The target was the rhodanese domain of tRNA 2-selenouridine synthase from Nitrosomonas europaea.

Target sequence: FIADTPLIDVRAPVEFTQGSLPGAVNLPILNDEERALVGTTYKQQGSEAAIKLGYEMVSGSVKQNRLQQWLDFIHQHPRAILYCFRGGKRSQITQQWLRDTGIDSPLITGGYKRARQFLISTID

Starting minibinder sequence: NEALEEFLEEFKEEKKELKEELKELKEEGGSEEDLEFLKDSFFIDHFLFVAFNFGVDEEAIKKFKKLQ

Folding the sequences together gives this model.
Amino acid sequence: FIADTPLIDVRAPVEFTQGSLPGAVNLPILNDEERALVGTTYKQQGSEAAIKLGYEMVSGSVKQNRLQQWLDFIHQHPRAILYCFRGGKRSQITQQWLRDTGIDSPLITGGYKRARQFLISTID
Amino acid sequence: NEALEEFLEEFKEEKKELKEELKELKEEGGSEEDLEFLKDSFFIDHFLFVAFNFGVDEEAIKKFKKLQ
């Protein structure tokens, strides 16, 4: 089931190392340095500055490089499923960028948070 | 327009869920660093969503700012 399913975790590496679904590969949309910079910018300058920074950081060749990493994995694992932590915002962005190239990959509703809670509940 | 309004309504509901999640994390013994990390992830997620689904559109950003 999930452990045998190819999974793409699009969360930052710091989130992935704190806990991830079995067998998932980490192909983040935003790396640790970018995540930290957006967070700092939000705290110091507000949400508008943070939004503009996020847009600028993951654009052009950076965006294309990350998109290619997802495409390479999906070519090897066509049934791959996307996830992030909760409401799926990062996985939804990834899904849309893949759809723009003609690829439709599903995502885990509720992300790592819900999937982890399910796995924990089955141990009892 | 319709997509923006749907996102804003989702954001309001997800903020309520975040508050519950922070309470649960604190009850489970989560540190202040754990709480801040969770809050950071929540807000950064929504900043990226605004950026990539509505662009750097000042009207969309202004409406989103009013909900924070």
């Amino acid at each position: 089931f999930i452990a045998d399913t190819p999974l793409i975790d699009v969360r930052a590496p710091v989130e992935f190392t704190q806990g991830s679904l079995p067998g998932a590969v980490n192909l983040p949309i935003l790396n640790d340095e970018e995540r930290a910079l957006v967070g700092t910018t939000y705290k110091q300058q507000g949400s508008e500055a943070a939004i503009k920074l996020g847009y600028e950081m993951v654009s052009g060749s950076v965006k294309q490089n990350r998109l290619q990493q997802w495409l390479d994995f999906i070519h090897q694992h066509p049934r791959a499923i996307l996830y992030c932590f909760r409401g799926g915002k990062r996985s939804q962005i990834t899904q849309q960028w893949l759809r723009d190239t003609g690829i439709d990959s599903p995502l885990i509703t509720g992300g790592y948070k819900r999937a982890r809670q399910f796995l924990i509940s089955t141990i009892d | 327009n319709e997509a923006l309004e749907e996102f804003l309504e989702e954001f309001k509901e997800e903020k309520k869920e975040l508050k519950e999640e922070l309470k649960e994390l604190k009850e489970e013994g989560g540190s202040e660093e754990d709480l801040e990390f969770l809050k950071d992830s929540f807000f950064i997620d929504h900043f990226l969503f605004v950026a990539f689904n509505f662009g750097v559109d000042e009207e969309a950003i202004k409406k989103f700012k009013k909900l924070q």

Every structure, and every verdict on whether binding rose, fell or held steady, came from computation rather than measurement.

The first design introduced Glu10Gln, Asp45Ile and Phe49Ala into the starting binder, the initial template, and came out far behind in the prediction. No reliable binding pose emerged. In the template, Glu10 and Asp45 formed salt bridges with the target's Lys89 and Arg90, respectively, while Phe49 lay against its Lys89 and Gln92. Removing both negative charges and the ring probably left this basic patch poorly matched.

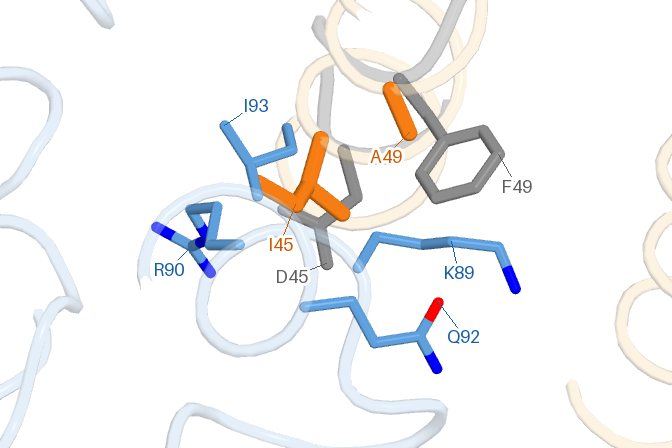
Asp45Ile and Phe49Ala overlaid on the template's pose near target Lys89 and Arg90, with old side chains gray, new ones orange and target residues blue. Dashes in these pictures mark polar contacts in a single prediction; the text goes by what most predictions agree on, which may be fewer bonds.

With Phe47Leu and Phe64Met, the next design fell behind in the prediction. On the binder's second helix, Phe47 had nestled among the target's Tyr42, Ser47, Ala50 and Ile51, and leucine no longer reached Ala50. On the third helix, Met64 only grazed the target's Ile51, which Phe64 had covered. Thinner hydrophobic packing was a plausible cause.

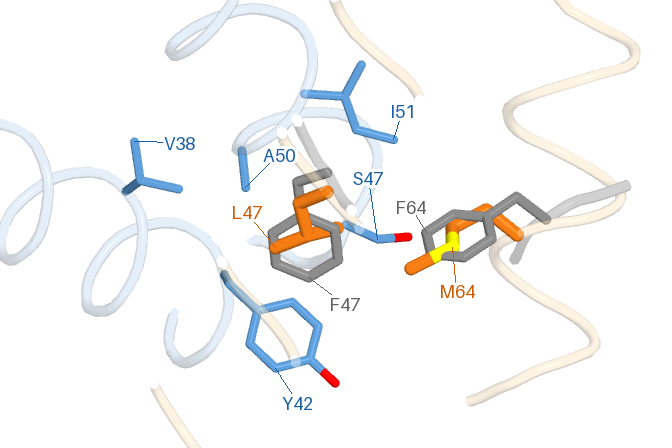
Phe47Leu and Phe64Met with target Tyr42, Ser47, Ala50 and Ile51.

Phe47Trp with Leu48Phe came out far behind in the prediction. Trp47 added a contact with the target's Val38, while Phe48 left its Arg90 and reached Ile29, Gly54, Val58 and Ile93. Elsewhere, however, the binder's Asp40 lost its salt bridge to target Lys43, and its Phe37 and Leu38 lost packing. The larger rings may have kept the helix from seating properly.

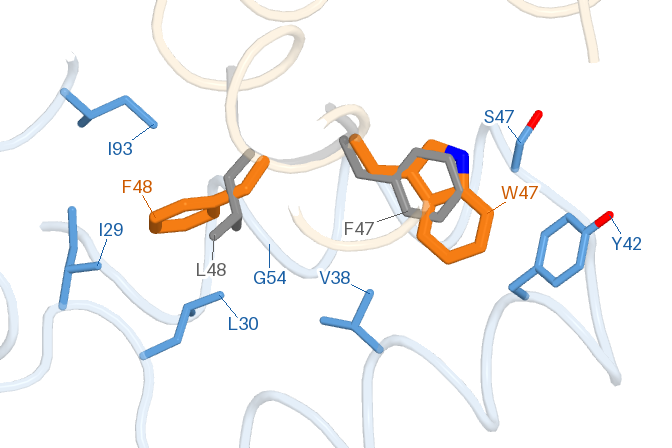
Phe47Trp and Leu48Phe among target Ile29, Leu30, Val38, Tyr42 and Ile93.

The prediction put Leu18Phe with Leu38Glu ahead, and this design became the template. Position 18, on the first helix, only brushed the target's Arg86 before and after, and Glu38 largely gave up the packing of Leu38 against target Phe85. An added negative charge might have suited this basic neighborhood, but no new salt bridge appeared, and the contacts did not explain the gain.

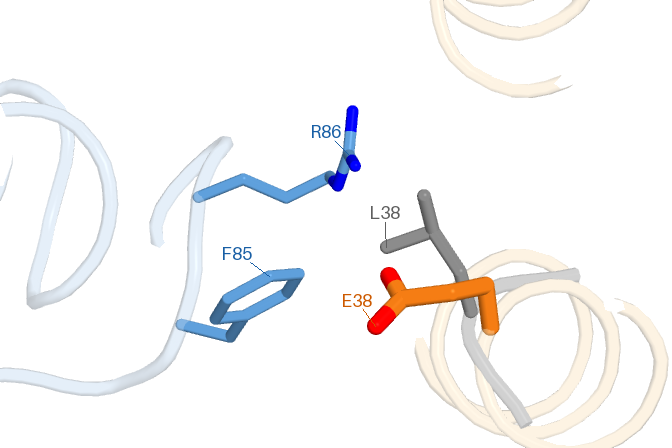
Leu38Glu beside target Phe85 and Arg86.

A design carrying Glu21Tyr and Phe47Leu drew level in the prediction, leaving the template in place. Tyr21 exchanged salt bridges with the target's Arg86 and Lys113 for packing on its Phe85 and Lys113. This time Leu47 kept all the neighbors of the phenylalanine, so leucine seemed tolerable there in some settings.

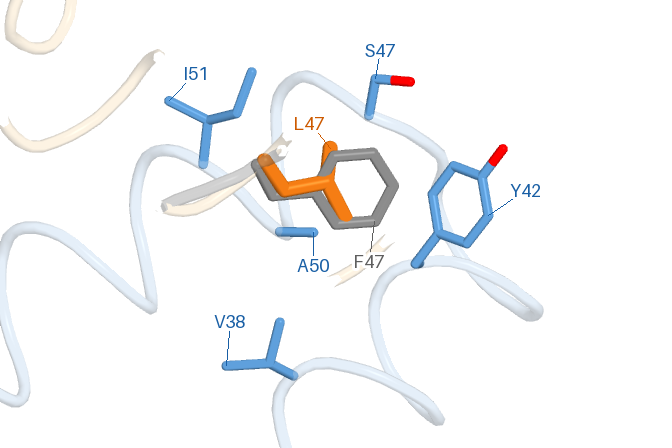
Phe47Leu with target Tyr42, Ser47, Ala50 and Ile51.

Glu21Trp and Ala51Val together finished far behind in the prediction, with no dependable pose. Tryptophan removed the charge that had paired with the target's Arg86 and Lys113, although tyrosine had just done so without a net penalty. Suspicion therefore leaned toward position 51, where alanine sat against target Tyr55 and a branched side chain may not have fitted.

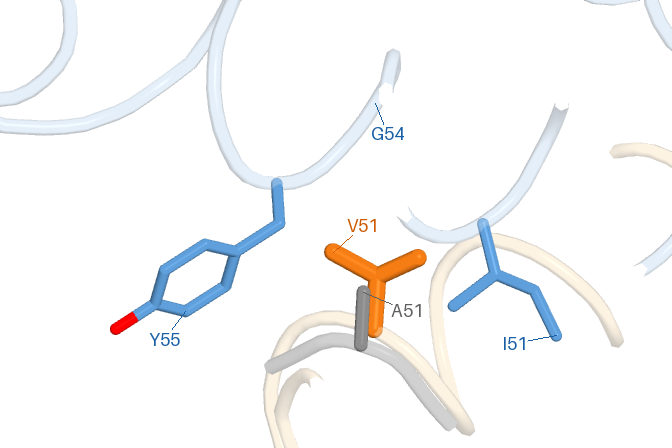
Ala51Val near target Ile51, Gly54 and Tyr55.

The combination of Asp45Ile and Phe52Asn also came out far behind, and the prediction could not place the binder with confidence. Phe52 had occupied a hydrophobic surface formed by the target's Tyr55, Val58, Ile93 and Trp97, a poor setting for a small polar amide. Isoleucine again removed the charge facing target Arg90. Either loss could have been responsible.

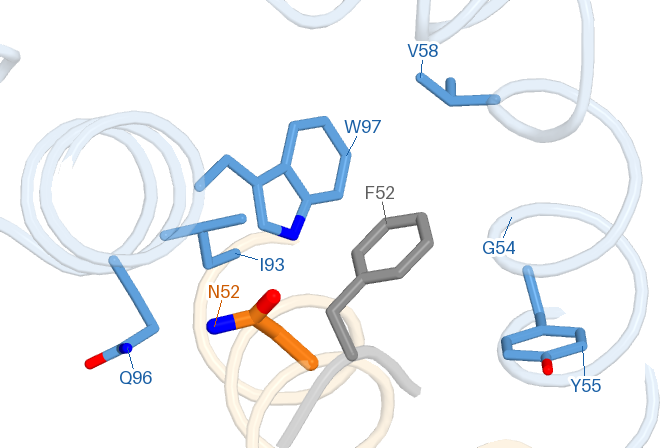
Phe52Asn overlaid on the template's pose near target Tyr55, Val58, Ile93 and Trp97.

Phe49Tyr with Lys65Glu tied with the template in the prediction and was not adopted. Tyr49 still rested on the target's Lys89, though no longer on its Gln92. Glu65 gave up a salt bridge to target Glu48 and put a like charge near it, but formed hydrogen bonds to that residue's backbone and to target Ser47, which may have offset the repulsion.

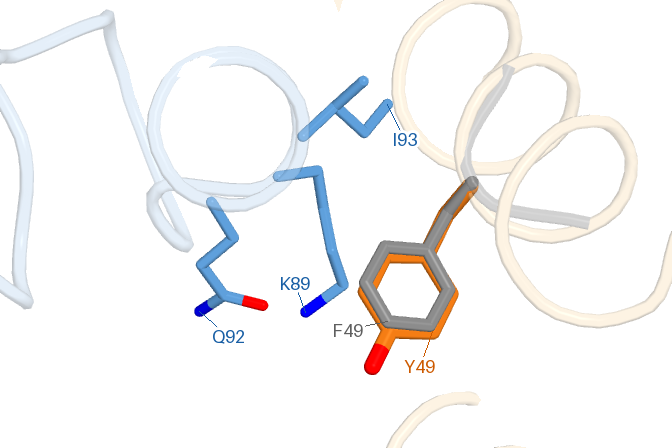
Phe49Tyr beside target Lys89, Gln92 and Ile93.

In the prediction, Glu36Pro with Phe47His came out behind. Pro36 lost the salt bridge to the target's Lys43, and proline, lacking a backbone amide hydrogen, can also disturb a helix. His47 donated or accepted a hydrogen bond at target Ser47 but lost contact with Ala50. That bond apparently did not repay the lost charge pair and packing.

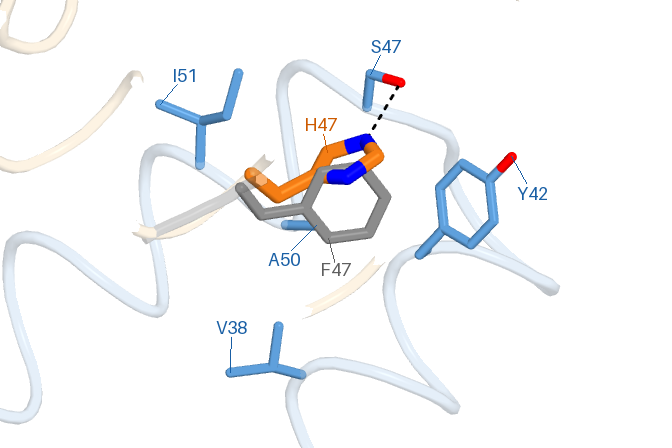
Phe47His with target Tyr42, Ser47, Ala50 and Ile51.

Ser41Gln and Ala51Ile left the design far behind in the prediction, without a credible pose. The short Ser41 had formed hydrogen bonds with the target's Glu15 and Arg35, and glutamine would carry its polar group farther out. Isoleucine, like valine earlier, added bulk where Ala51 met target Tyr55. Both sites may have been too tight for enlargement.

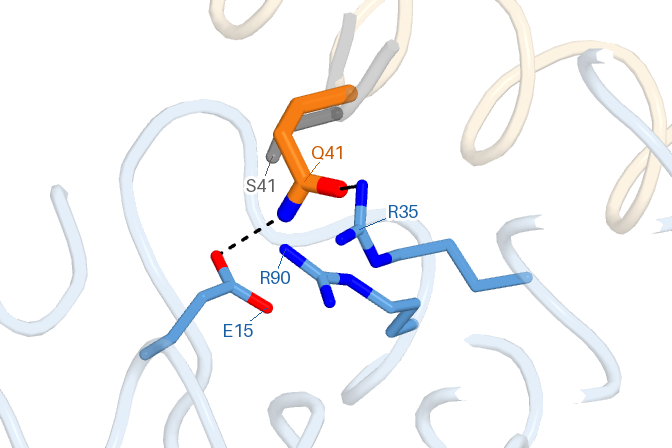
Ser41Gln near target Glu15, Arg35 and Arg90.

The design with Phe43Gln and Leu48Ile kept pace in the prediction but did not replace the template. Gln43 lay against the target's Tyr42 as phenylalanine had, suggesting that a ring was not essential there. Ile48 held on to target Leu30 while losing Arg90, so an aliphatic residue of the same size appeared acceptable.

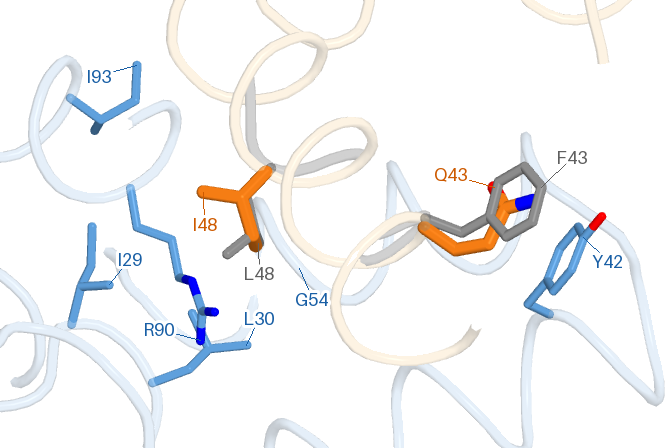
Leu48Ile and Phe43Gln with target Leu30, Tyr42, Arg90 and Ile93.

Phe49Leu paired with Val50Thr came out far behind in the prediction. Leu49 stayed on the target's Lys89 and traded its Gln92 for Ile93, while Thr50 still touched target Ile51. Such modest shifts hardly accounted for the drop. Possibly a flat ring covered the lysine's hydrocarbon stem better, or the threonine hydroxyl was ill suited to a nonpolar neighbor.

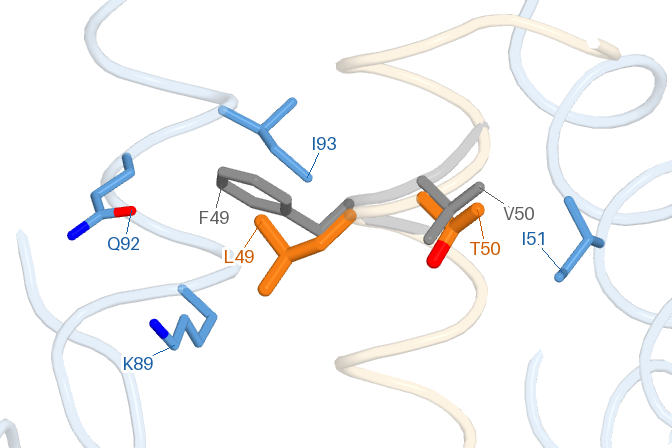
Phe49Leu and Val50Thr with target Ile51, Lys89, Gln92 and Ile93.

A design combining Glu36Pro, Leu48Arg and Phe49Leu landed far behind in the prediction and had no trustworthy pose. Leu48 had packed against the target's Leu30 and Arg90, so arginine would bring a positive charge to a hydrophobic site beside another positive charge. The other mutations removed the salt bridge to target Lys43 and the ring on Lys89, and the blame could not be divided.

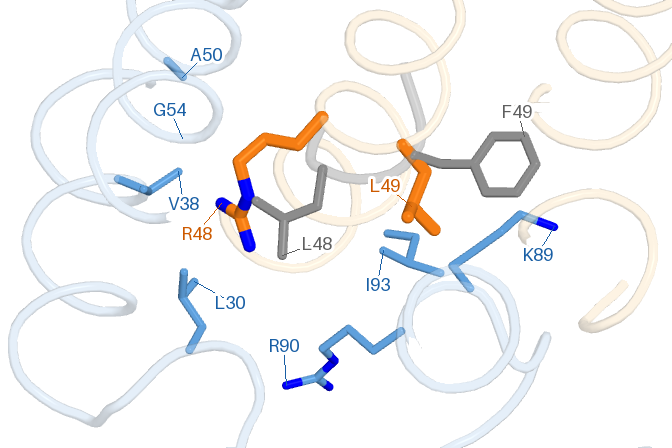
Leu48Arg and Phe49Leu overlaid on the template's pose near target Leu30, Lys89, Arg90 and Ile93.

Glu32Asp, Phe49Tyr and Gln68Leu came out ahead in the prediction and were all carried into a new template. Position 32 had no lasting contact with the target in either form, and Tyr49 again lay on target Lys89. The terminal Leu68 lost a hydrogen bond to target Ser47, while the binder's Ile44 regained a contact with target Gly39. Since Phe49Tyr had earlier been part of a tie, and the contacts changed little, the source of the gain remained unclear.

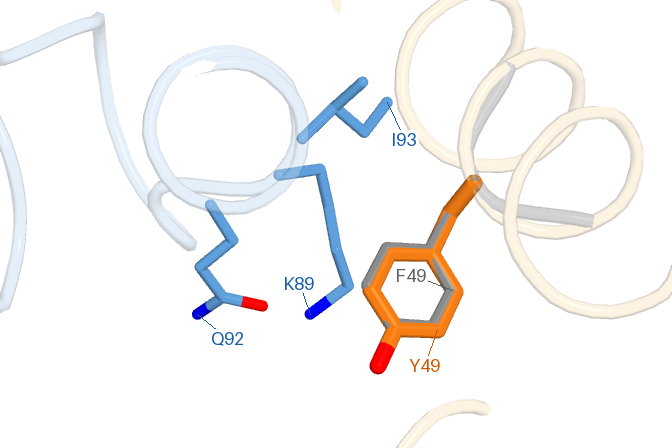
Phe49Tyr with target Lys89, Gln92 and Ile93.

Leu48Val with Val50Ile slipped behind in the prediction. Leu48 had by now been touching the target's Leu30, Gly54 and Arg90, whereas the shorter valine met only Leu30 and Ile93. Ile50 packed against target Ile51 as before. Valine may have underfilled a site that had tolerated isoleucine, although added bulk at position 50 could also have contributed.

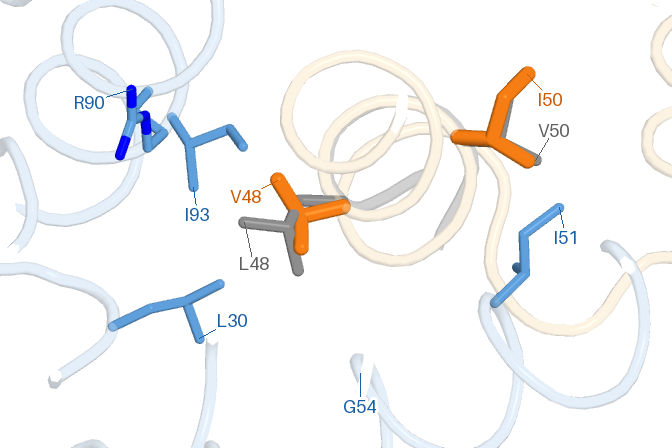
Leu48Val and Val50Ile with target Leu30, Ile51, Gly54, Arg90 and Ile93.

The prediction placed Phe42Asp with Phe47Gln far behind. Asp42 made a new salt bridge with the target's Arg86, which Phe42 had scarcely reached. Gln47 formed a hydrogen bond with target Ser47 and kept Ile51, but lost Tyr42 and Ala50. As with histidine, polar contacts seemed a poor substitute for hydrophobic filling at position 47, though removing Phe42 may have carried its own cost.

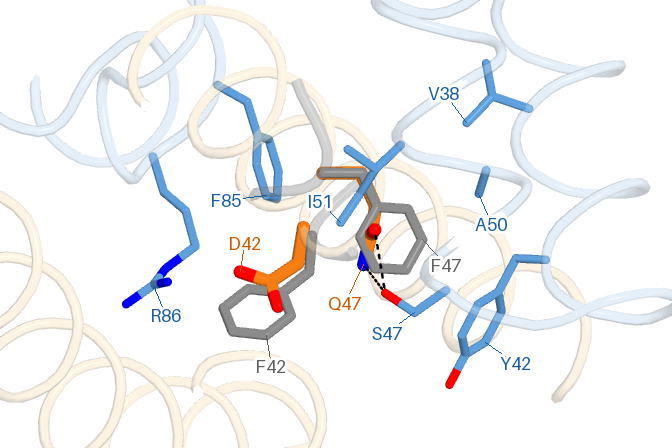
Phe47Gln and Phe42Asp with target Tyr42, Ser47, Ala50, Ile51 and Arg86.

With Glu14Asp and Ile44Leu, the design moved ahead in the prediction and became the template. Asp14, on the first helix, preserved the salt bridge to the target's Lys89 with a shorter side chain. Leu44 kept target Arg35 and Val38 and exchanged Gly39 for Arg90. Leucine's shape and greater helix preference may have helped, but neither mutation was tested alone, and some neighboring packing was lost.

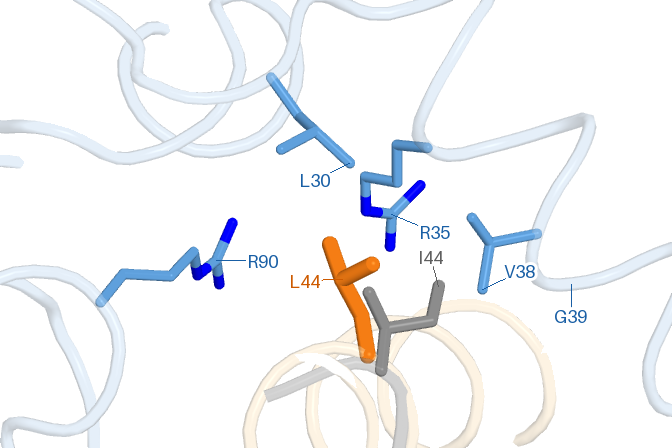
Ile44Leu among target Arg35, Val38, Gly39 and Arg90.

Asp40His, Ser41Arg and Leu48Tyr came out far behind in the prediction, and no convincing pose was found. The mutations removed the acid paired with the target's Lys43, put a long cation where serine had bonded to its Glu15 and Arg35, and set a ring in the space by its Leu30, Gly54 and Arg90. Crowding and charge mismatch were both likely.

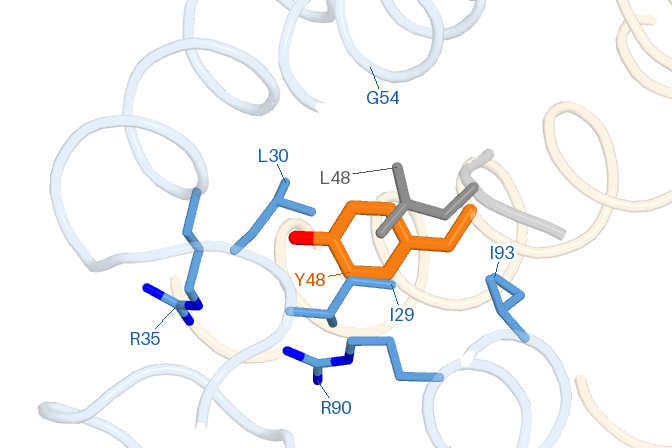
Leu48Tyr overlaid on the template's pose near target Leu30, Gly54, Arg90 and Ile93.

Phe43Asn, His46Phe and Val50Ser put the design far behind in the prediction. Phe46 packed more fully on the target's Lys89 than histidine had, but Asn43 and Ser50 barely reached its Tyr42 and Ile51, respectively. The binder's Val56 and Phe64 also lost their hold on target Tyr55 and Ile51. The short polar replacements probably loosened this side of the interface.

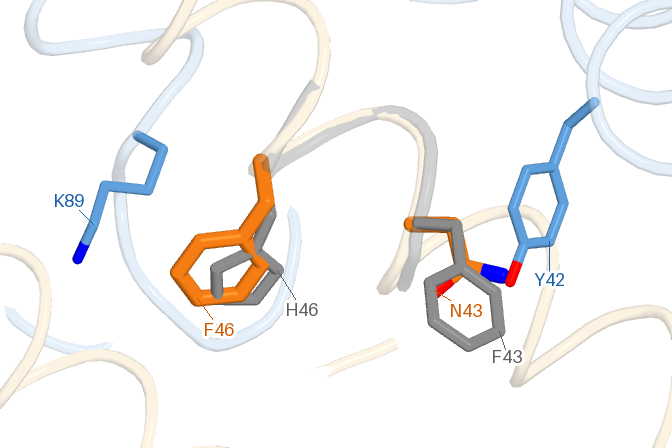
Phe43Asn and His46Phe beside target Tyr42 and Lys89.

The best design overall was thus the template carrying Glu14Asp, Leu18Phe, Glu32Asp, Leu38Glu, Ile44Leu, Phe49Tyr and Gln68Leu. It came out far ahead of the starting binder in the prediction, with a confidently modelled interface.

Final sequence: NEALEEFLEEFKEDKKEFKEELKELKEEGGSDEDLEFEKDSFFLDHFLYVAFNFGVDEEAIKKFKKLL

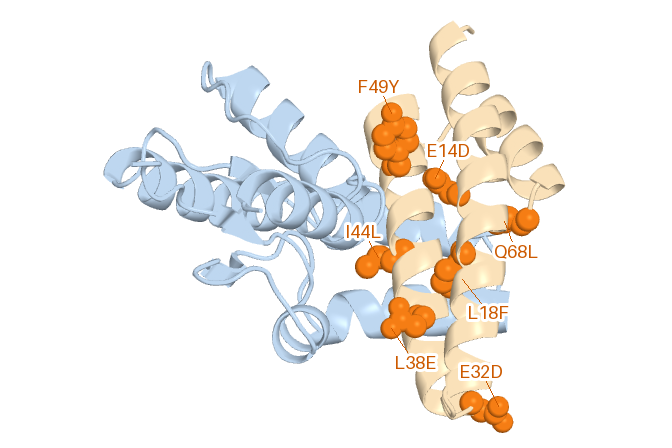
The final complex, with the target pale blue, the binder pale orange and side chains that differ from the start as orange spheres.

Because mutations always came in groups, the preferences at single positions remained inferences. The predictions favored a binder whose second helix carried a closely fitted hydrophobic face: Phe47 among the target's Tyr42, Ser47, Ala50 and Ile51, a leucine-sized aliphatic residue at 48 against its Leu30, and Phe52 on its Tyr55, Ile93 and Trp97. Beside these, the binder's Phe37 and Leu44 packed on target Arg35, Val50 and Phe64 covered target Ile51, and phenylalanine or tyrosine at 49 lay along target Lys89. Small residues were preferred at 41 and 51, serine for its hydrogen bonds and alanine for its close fit.

Around this core, the predictions favored acids facing the target's basic residues: binder positions 10 and 14 toward Lys89, 45 toward Arg90, and 36 and 40 toward Lys43. Glu21, which paired with target Arg86 and Lys113, seemed more negotiable. The changes to avoid, on this computed evidence, were enlarging positions 41 or 51, placing a ring or a positive charge at 48, making 47, 50 or 52 polar, and removing the acid at 45 or the ring at 49.